# Fitting a minibinder to a Myxococcia DUF4286 protein

This site on a DUF4286 family protein from Myxococcia mixes nonpolar side chains with histidines, charged residues and loop backbone. A binder must cover the greasy parts without depriving polar groups of their hydrogen-bonding partners. All structures and binding effects described here are computed, not measured.

Target sequence: MERGVMLVLSNATDASRLEEFNRWYDEIHVHEVLEVPGVVAATRYELDEDQMMPGDDGFGRRFLVVYELESEDLRSVRDAIRATSGQRSHSDLLELDPLPALAIFRRLGPRVEG

Starting binder sequence: NADERVEELERYLAVYQLFGYSPSEFLKRYLPRKGKGSSLSPEEIAAFIRASGSPEEAKKALEEQKKEQ

The predicted pose of the binder on its target:
Amino acid sequence: MERGVMLVLSNATDASRLEEFNRWYDEIHVHEVLEVPGVVAATRYELDEDQMMPGDDGFGRRFLVVYELESEDLRSVRDAIRATSGQRSHSDLLELDPLPALAIFRRLGPRVEG
Amino acid sequence: NADERVEELERYLAVYQLFGYSPSEFLKRYLPRKGKGSSLSPEEIAAFIRASGSPEEAKKALEEQKKEQ
Repeated sequence: MERGVMLVLSNATDASRLEEFNRWYDEIHVHEVLEVPGVVAATRYELDEDQMMPGDDGFGRRFLVVYELESEDLRSVRDAIRATSGQRSHSDLLELDPLPALAIFRRLGPRVEG
Repeated sequence: NADERVEELERYLAVYQLFGYSPSEFLKRYLPRKGKGSSLSPEEIAAFIRASGSPEEAKKALEEQKKEQ
């Protein structure tokens, strides 16, 4: 069993419609991605106003989703996302310039708790 | 350069697949809004995206771009 996360950084096209964008994301989009084999959980975050380094730049995006992945092979999750692309809806409120950023990280070890 | 062009196409593909666009829906939204930081013309982007319309076609189109490097 391989474990990891897929991070997706994104932005909304219209600051006056952030509630509508987040509602689509929270109520529709994340659930459609969770239907992909190997995507087992999702947690959404917004860029915080206070950062340890100067600037507030989440690389030009204000929203982060962390998808938890579990699969015998993480490459199978990437293939499943591609194969199921027609099963997801899109939103005109998602900013495409700059594009959302995507990265998959393989888990190195067990979760450490404090 | 050619590596940067392939990487850009890979980003378009990943985004439209994750976020539920068809090739035509993605192009309608993206091309009018595209910034000036691309090494690909609108025509090159459109050609690739249209050629990538199924999971199998997307994989083949990307592999052909990589071979041309």

The 69-residue starting design, our first lead, docks mainly through helix 1, the following loop and helix 2. Residues belong to the binder unless labelled as the target's.

## 1. Leu18→Lys + Glu25→Gln

Leu18→Lys + Glu25→Gln is predicted to be strongly deleterious. In the lead, Leu18 nestles against target Val8, Val33 and Leu102, while Glu25 rests on target His90. The variant cannot be docked reliably. Burying a charge among nonpolar side chains is a plausible cause, though Gln25 may contribute.

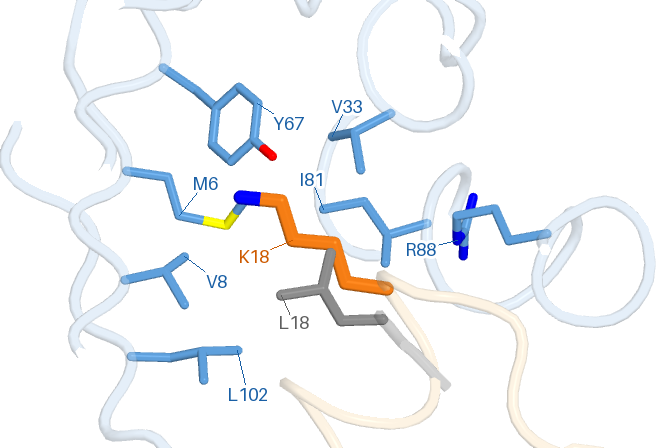
Leu18→Lys overlaid on the lead's pose near target Val8, Val33 and Leu102, with the old side chain gray, the new one orange and target residues blue. Here and below, any dashes link polar atoms that lie close in one sampled model; the discussion ignores those that don't recur across predictions.

## 2. Val15→Tyr + Gly20→Ala

With Val15→Tyr + Gly20→Ala, predicted affinity falls sharply. Val15 lies against target Leu99 and Pro100, and Gly20 skims the target loop around His90. No dependable binding mode emerges. Tyrosine may be too bulky, or the loop after helix 1 may need glycine's flexibility.

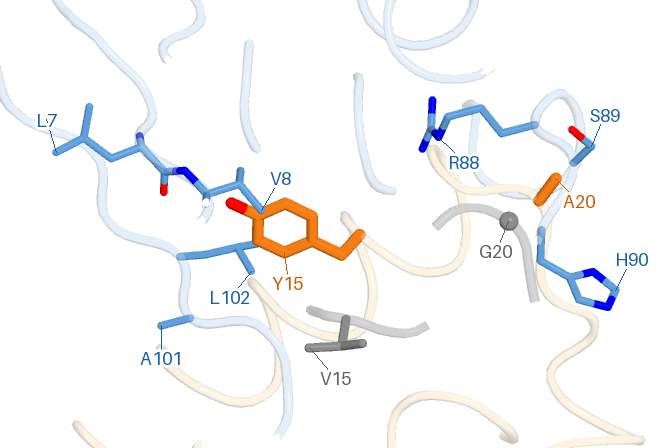
Val15→Tyr + Gly20→Ala overlaid on the lead's pose near target Val8, His90 and Leu102.

## 3. Leu18→Ala + Phe19→Ile

Leu18→Ala + Phe19→Ile is predicted to be beneficial and becomes the current lead. Ala18 loses its side-chain packing but keeps a backbone hydrogen bond to target Arg88. Phe19 touched a broad patch including target Trp24, Tyr25 and His29; Ile19 packs only against target Leu94 and adds a backbone bond to target Arg88.

The binder shifts, bringing Val15 onto target Leu102 and Tyr16 onto target Leu96 and Leu99, while other contacts break. Smaller side chains may let helix 1 seat better.

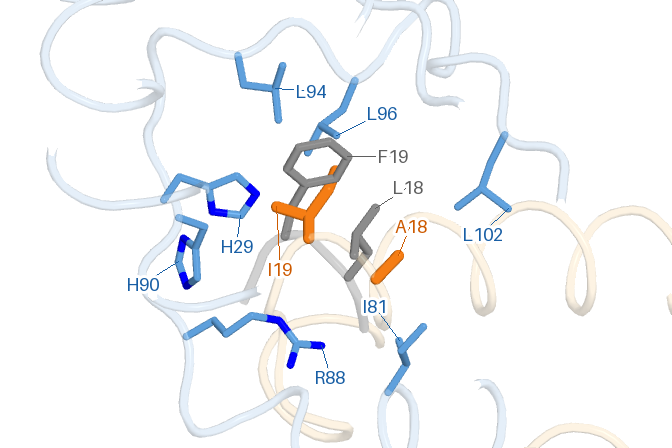
Phe19→Ile + Leu18→Ala with target His29, Arg88, Leu94 and Leu102.

## 4. Lys34→Leu + Ala51→Asn

The predicted effect of Lys34→Leu + Ala51→Asn is strongly negative. Lys34, in helix 2, has no persistent target partner, and Ala51, in helix 3, only grazes target Arg82. These contacts do not explain why the variant lacks a credible pose.

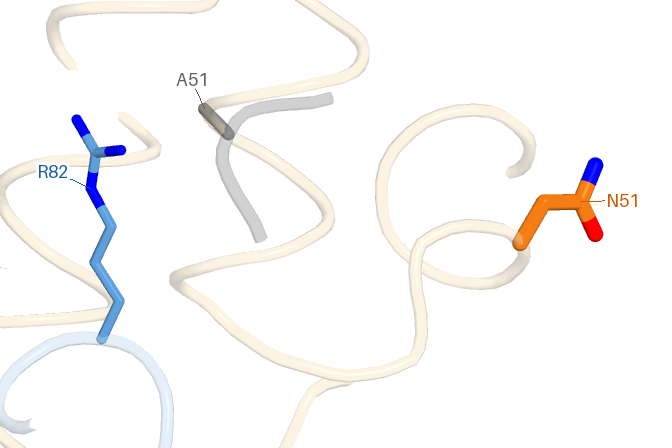
Ala51→Asn overlaid on the lead's pose beside target Arg82.

## 5. Ala18→Leu + Ser22→Thr

Predicted affinity rises with Ala18→Leu + Ser22→Thr, making this the current lead. The restored leucine reaches target Met6, Val33, Ile81 and Leu102, and Ile19 gains target His29 and Leu96 while losing its backbone bond. Thr22, like serine, hardly meets the target. Refilling the nonpolar pocket is the likelier source of the gain, although it is not tested alone.

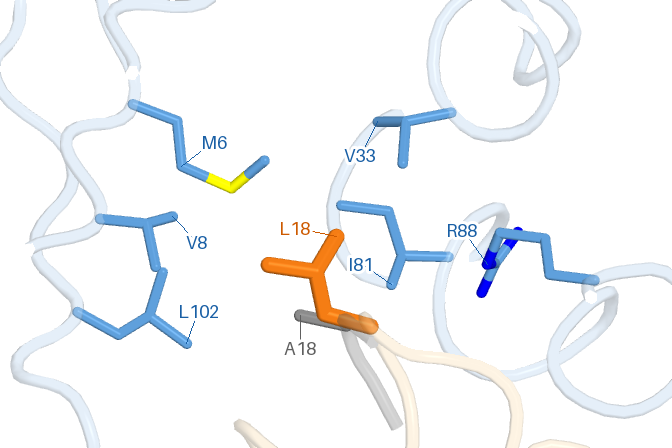
Ala18→Leu among target Met6, Val33, Ile81 and Leu102.

## 6. Tyr21→Lys + Glu25→Ile

Tyr21→Lys + Glu25→Ile ranks far lower than the current lead. Tyr21 packs against target His90 and Leu96 and makes a backbone hydrogen bond to target Ser85; lysine keeps only the histidine contact. Position 25 remains peripheral. A flexible, charged chain probably cannot replace the ring that spans this loop surface.

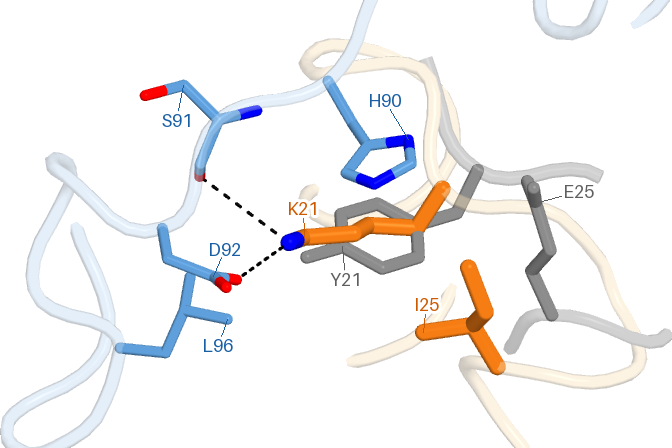
Tyr21→Lys + Glu25→Ile beside target His90 and Leu96.

## 7. Ala14→Phe + Leu18→Glu

For Ala14→Phe + Leu18→Glu, the predicted effect is negative. Phe14 adds packing against target Arg78, Ile81, Arg82 and Leu102. Glu18 hydrogen-bonds to target His29 but loses target Val33 and Ile81. The new contacts may not repay the cost of stripping water from a carboxylate.

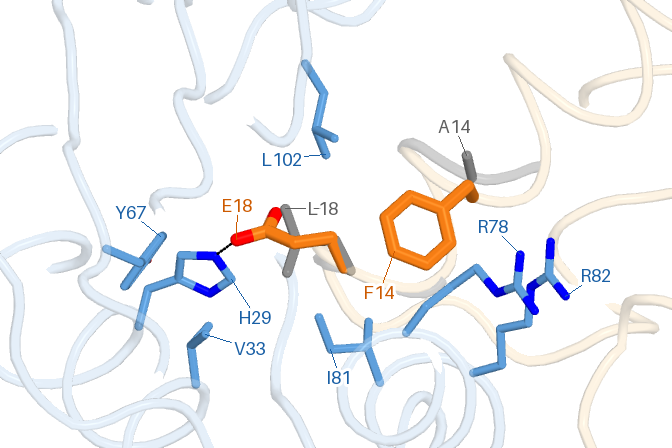
Leu18→Glu + Ala14→Phe with target His29, Val33, Ile81 and Arg82.

## 8. Tyr12→Arg + Gln17→Leu

Tyr12→Arg + Gln17→Leu ranks higher and takes over as the current lead. Arg12 preserves tyrosine's packing on target Leu99, adding a salt bridge to target Asp97 and a hydrogen bond to the backbone of target Leu96. Its long stem and charged tip suit this mixed surface. Leu17 keeps glutamine's contacts with target Arg82 and Arg88 and also covers target Ser85. Either substitution could supply the gain.

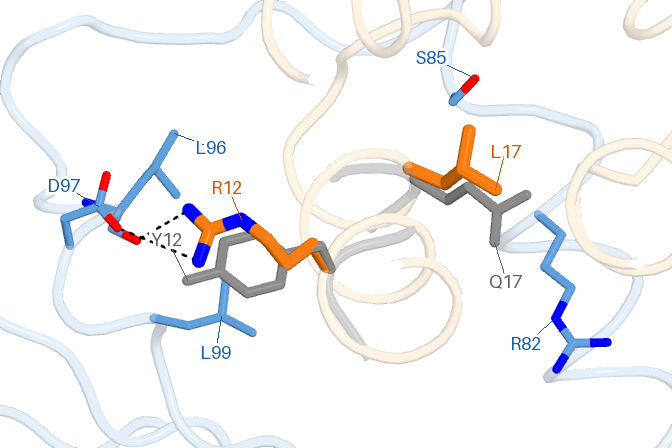
Gln17→Leu + Tyr12→Arg with target Arg82, Ser85, Asp97 and Leu99.

## 9. Ala14→Gly + Ile19→His

Ala14→Gly + Ile19→His is predicted to be neutral, so the lead stands. Position 14 still just brushes target Leu102. His19 keeps target His29 and Leu94, trading target Leu96 for packing and a hydrogen bond with target Tyr25. The exchange appears roughly even.

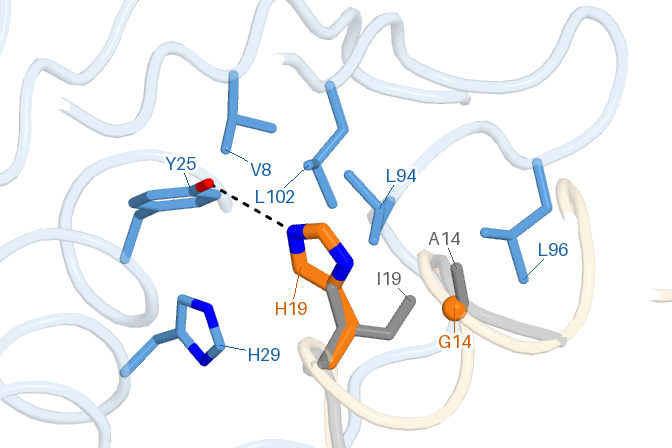
Ile19→His + Ala14→Gly with target Tyr25, His29, Leu94 and Leu102.

## 10. Arg12→Leu + Pro23→Ile

Predicted affinity falls with Arg12→Leu + Pro23→Ile. Leucine still packs on target Leu99 but cannot make arginine's polar bonds, and Arg33 also loses its salt bridge to target Asp97. Position 23, in helix 2, contributes little direct contact in either form. The lost charge pairing is the likelier explanation.

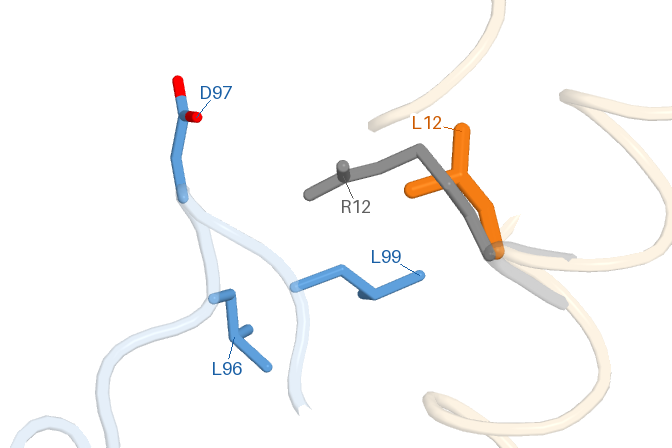
Arg12→Leu beside target Leu96, Asp97 and Leu99.

## 11. Ile19→His + Lys60→Ala

Ile19→His + Lys60→Ala ranks level with the current lead and is not adopted. His19 again swaps target Leu96 for target Tyr25, while position 60, in helix 4, stays off the interface. The repeat suggests that position 19 accepts a suitably placed polar ring.

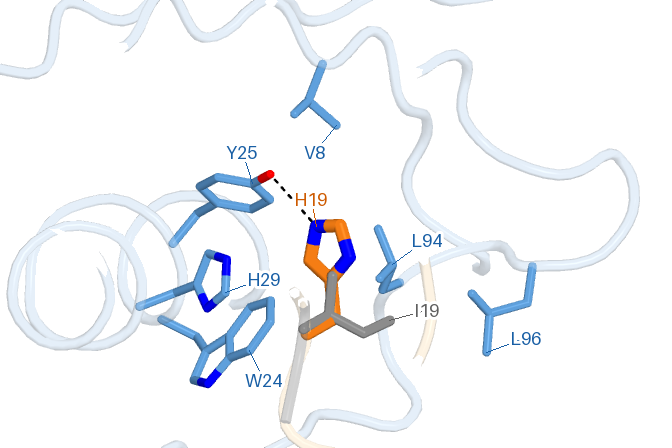
Ile19→His with target Tyr25, His29, Leu94 and Leu96.

## 12. Ser39→Thr + Ala51→Asn

Ser39→Thr + Ala51→Asn leaves predicted affinity about the same, and the lead is retained. Loop position 39 has no lasting target contact. Asn51 packs against and hydrogen-bonds to target Arg82, without evident benefit. Its tolerance here casts suspicion on Lys34→Leu in variant 4, although the lead has since changed.

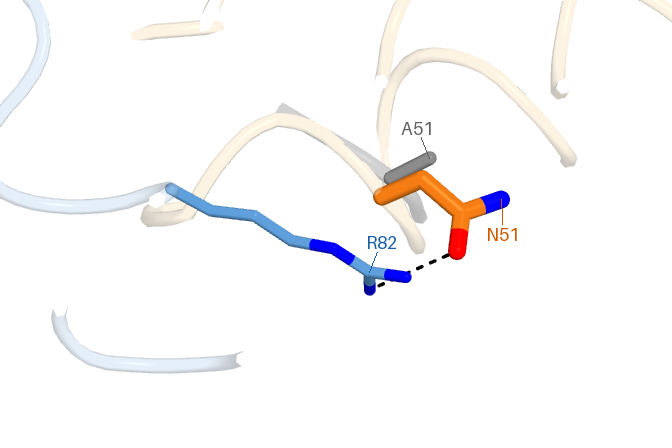
Ala51→Asn beside target Arg82.

## 13. Leu18→Glu + Tyr21→Gln

Leu18→Glu + Tyr21→Gln is predicted to be strongly deleterious. Glu18 again bonds to target His29 and loses target Val33. Gln21 retains target Ser85 and His90 but no longer reaches target Leu96. Both substitutions put polar groups where nonpolar packing existed, and their costs may add up.

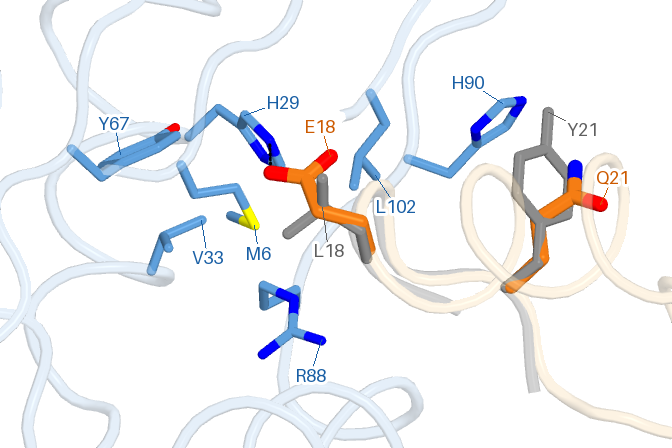
Leu18→Glu + Tyr21→Gln with target His29, Val33 and His90.

## 14. Leu17→Ala + Ser52→Val

Leu17→Ala + Ser52→Val ranks lower. Ala17 keeps target Arg82 and Arg88 but loses target Ser85, and neighbouring Leu18 slips off target Leu102. Val52, in helix 3, gives up only a glancing contact with target Arg82. A longer side chain at 17 may help hold helix 1 in place.

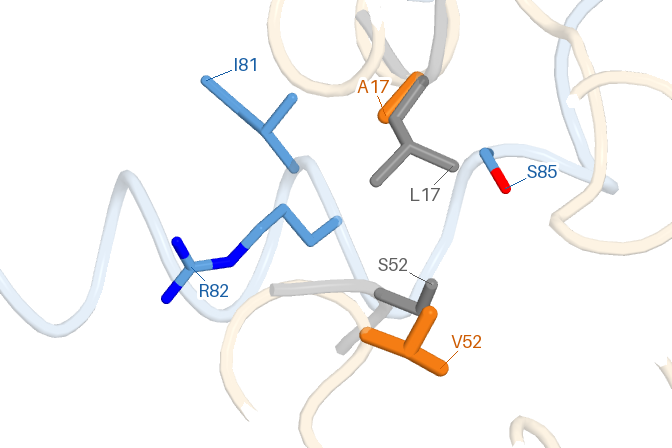
Leu17→Ala + Ser52→Val near target Ile81, Arg82 and Ser85.

## 15. Asp3→Ala + Glu7→Ala

The predicted effect of Asp3→Ala + Glu7→Ala is negligible, so neither is kept. Both positions lie early in helix 1, away from the target, which probably explains why their charges are dispensable.

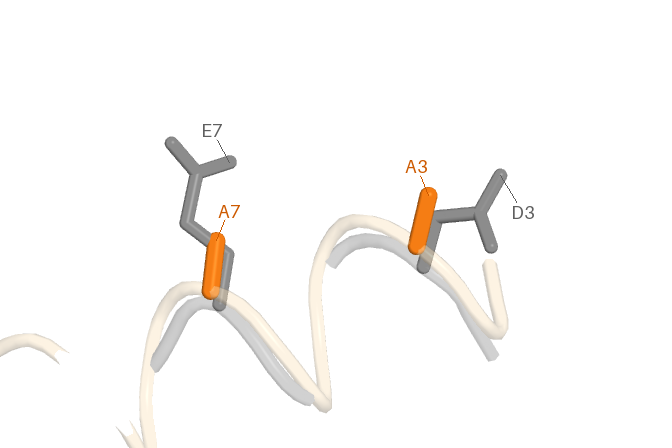
Asp3→Ala + Glu7→Ala, with no target residue near enough to draw.

## 16. Val15→Met + Glu25→Met

Val15→Met + Glu25→Met is predicted to be neutral and does not replace the lead. Met15 covers target Leu99, Pro100 and Leu102, just as valine does. Met25 exchanges a hydrogen bond to target His90 for packing, while Gly20 gains a backbone bond to that histidine. Flexible methionine seems to fit both places without improving them.

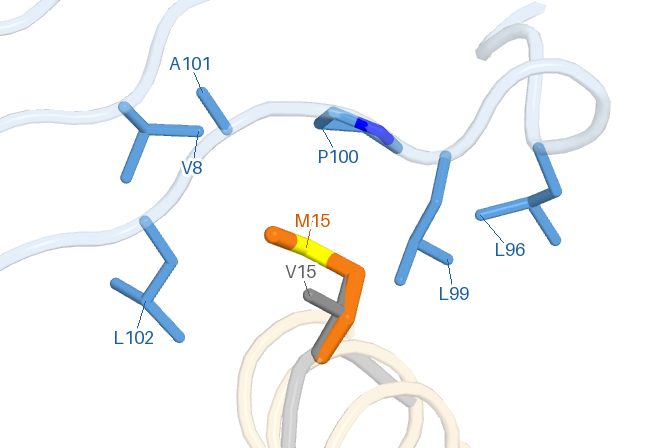
Val15→Met against target Leu99, Pro100 and Leu102.

## 17. Arg29→Leu + Glu68→Ala

With Arg29→Leu + Glu68→Ala, predicted affinity is essentially unchanged, and the lead stays. Arg29 formed a salt bridge with target Asp92 in the starting design but now only skirts it, so leucine probably sacrifices little. Position 68, in helix 4, has no regular target partner.

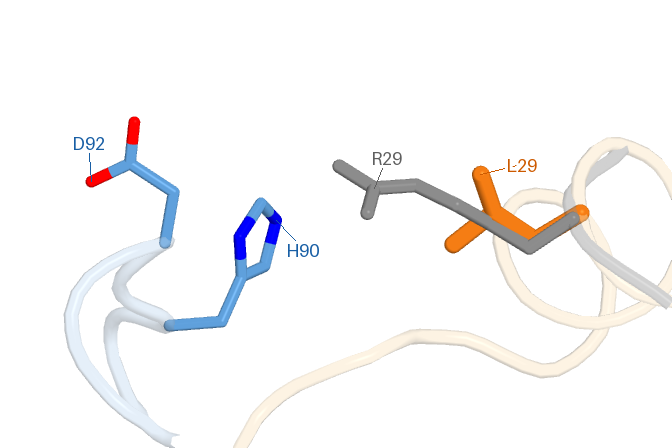
Arg29→Leu near target His90 and Asp92.

## What the target wants from a binder

Variant 8 is the best design overall. It carries Tyr12→Arg + Gln17→Leu + Phe19→Ile + Ser22→Thr and ranks far higher than the start, with a confidently predicted interface.

Final binder sequence: NADERVEELERRLAVYLLIGYTPSEFLKRYLPRKGKGSSLSPEEIAAFIRASGSPEEAKKALEEQKKEQ

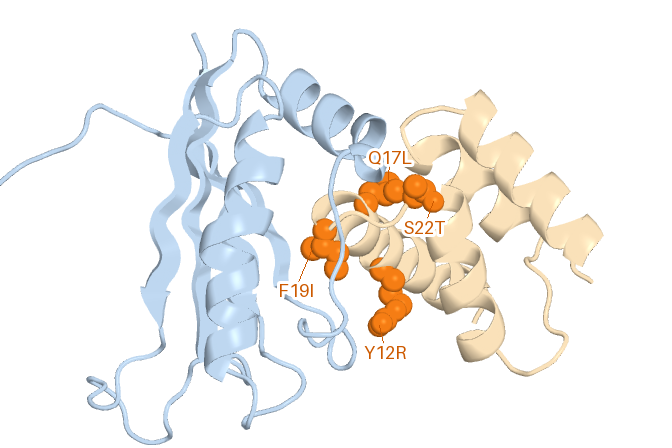
The final complex, with the target pale blue, the binder pale orange and side chains that differ from the start as orange spheres.

The predictions favor an interface carried by helix 1 and the following loop. At its centre, leucine at 18 fills the pocket of target Met6, Val33, Ile81 and Leu102. Around it they favor valine or methionine at 15, leucine at 17, isoleucine or histidine at 19, and tyrosine at 21 across target His90 and Leu96. At the edge, arginine at 12 combines packing with a salt bridge to target Asp97.

The predictions argue against charge at 18, losing the ring at 21, trimming 17 to alanine, or removing the charge at 12. Tyr15, Ala20 and Leu34 also warrant caution. Because substitutions come in pairs, each preference remains an inference.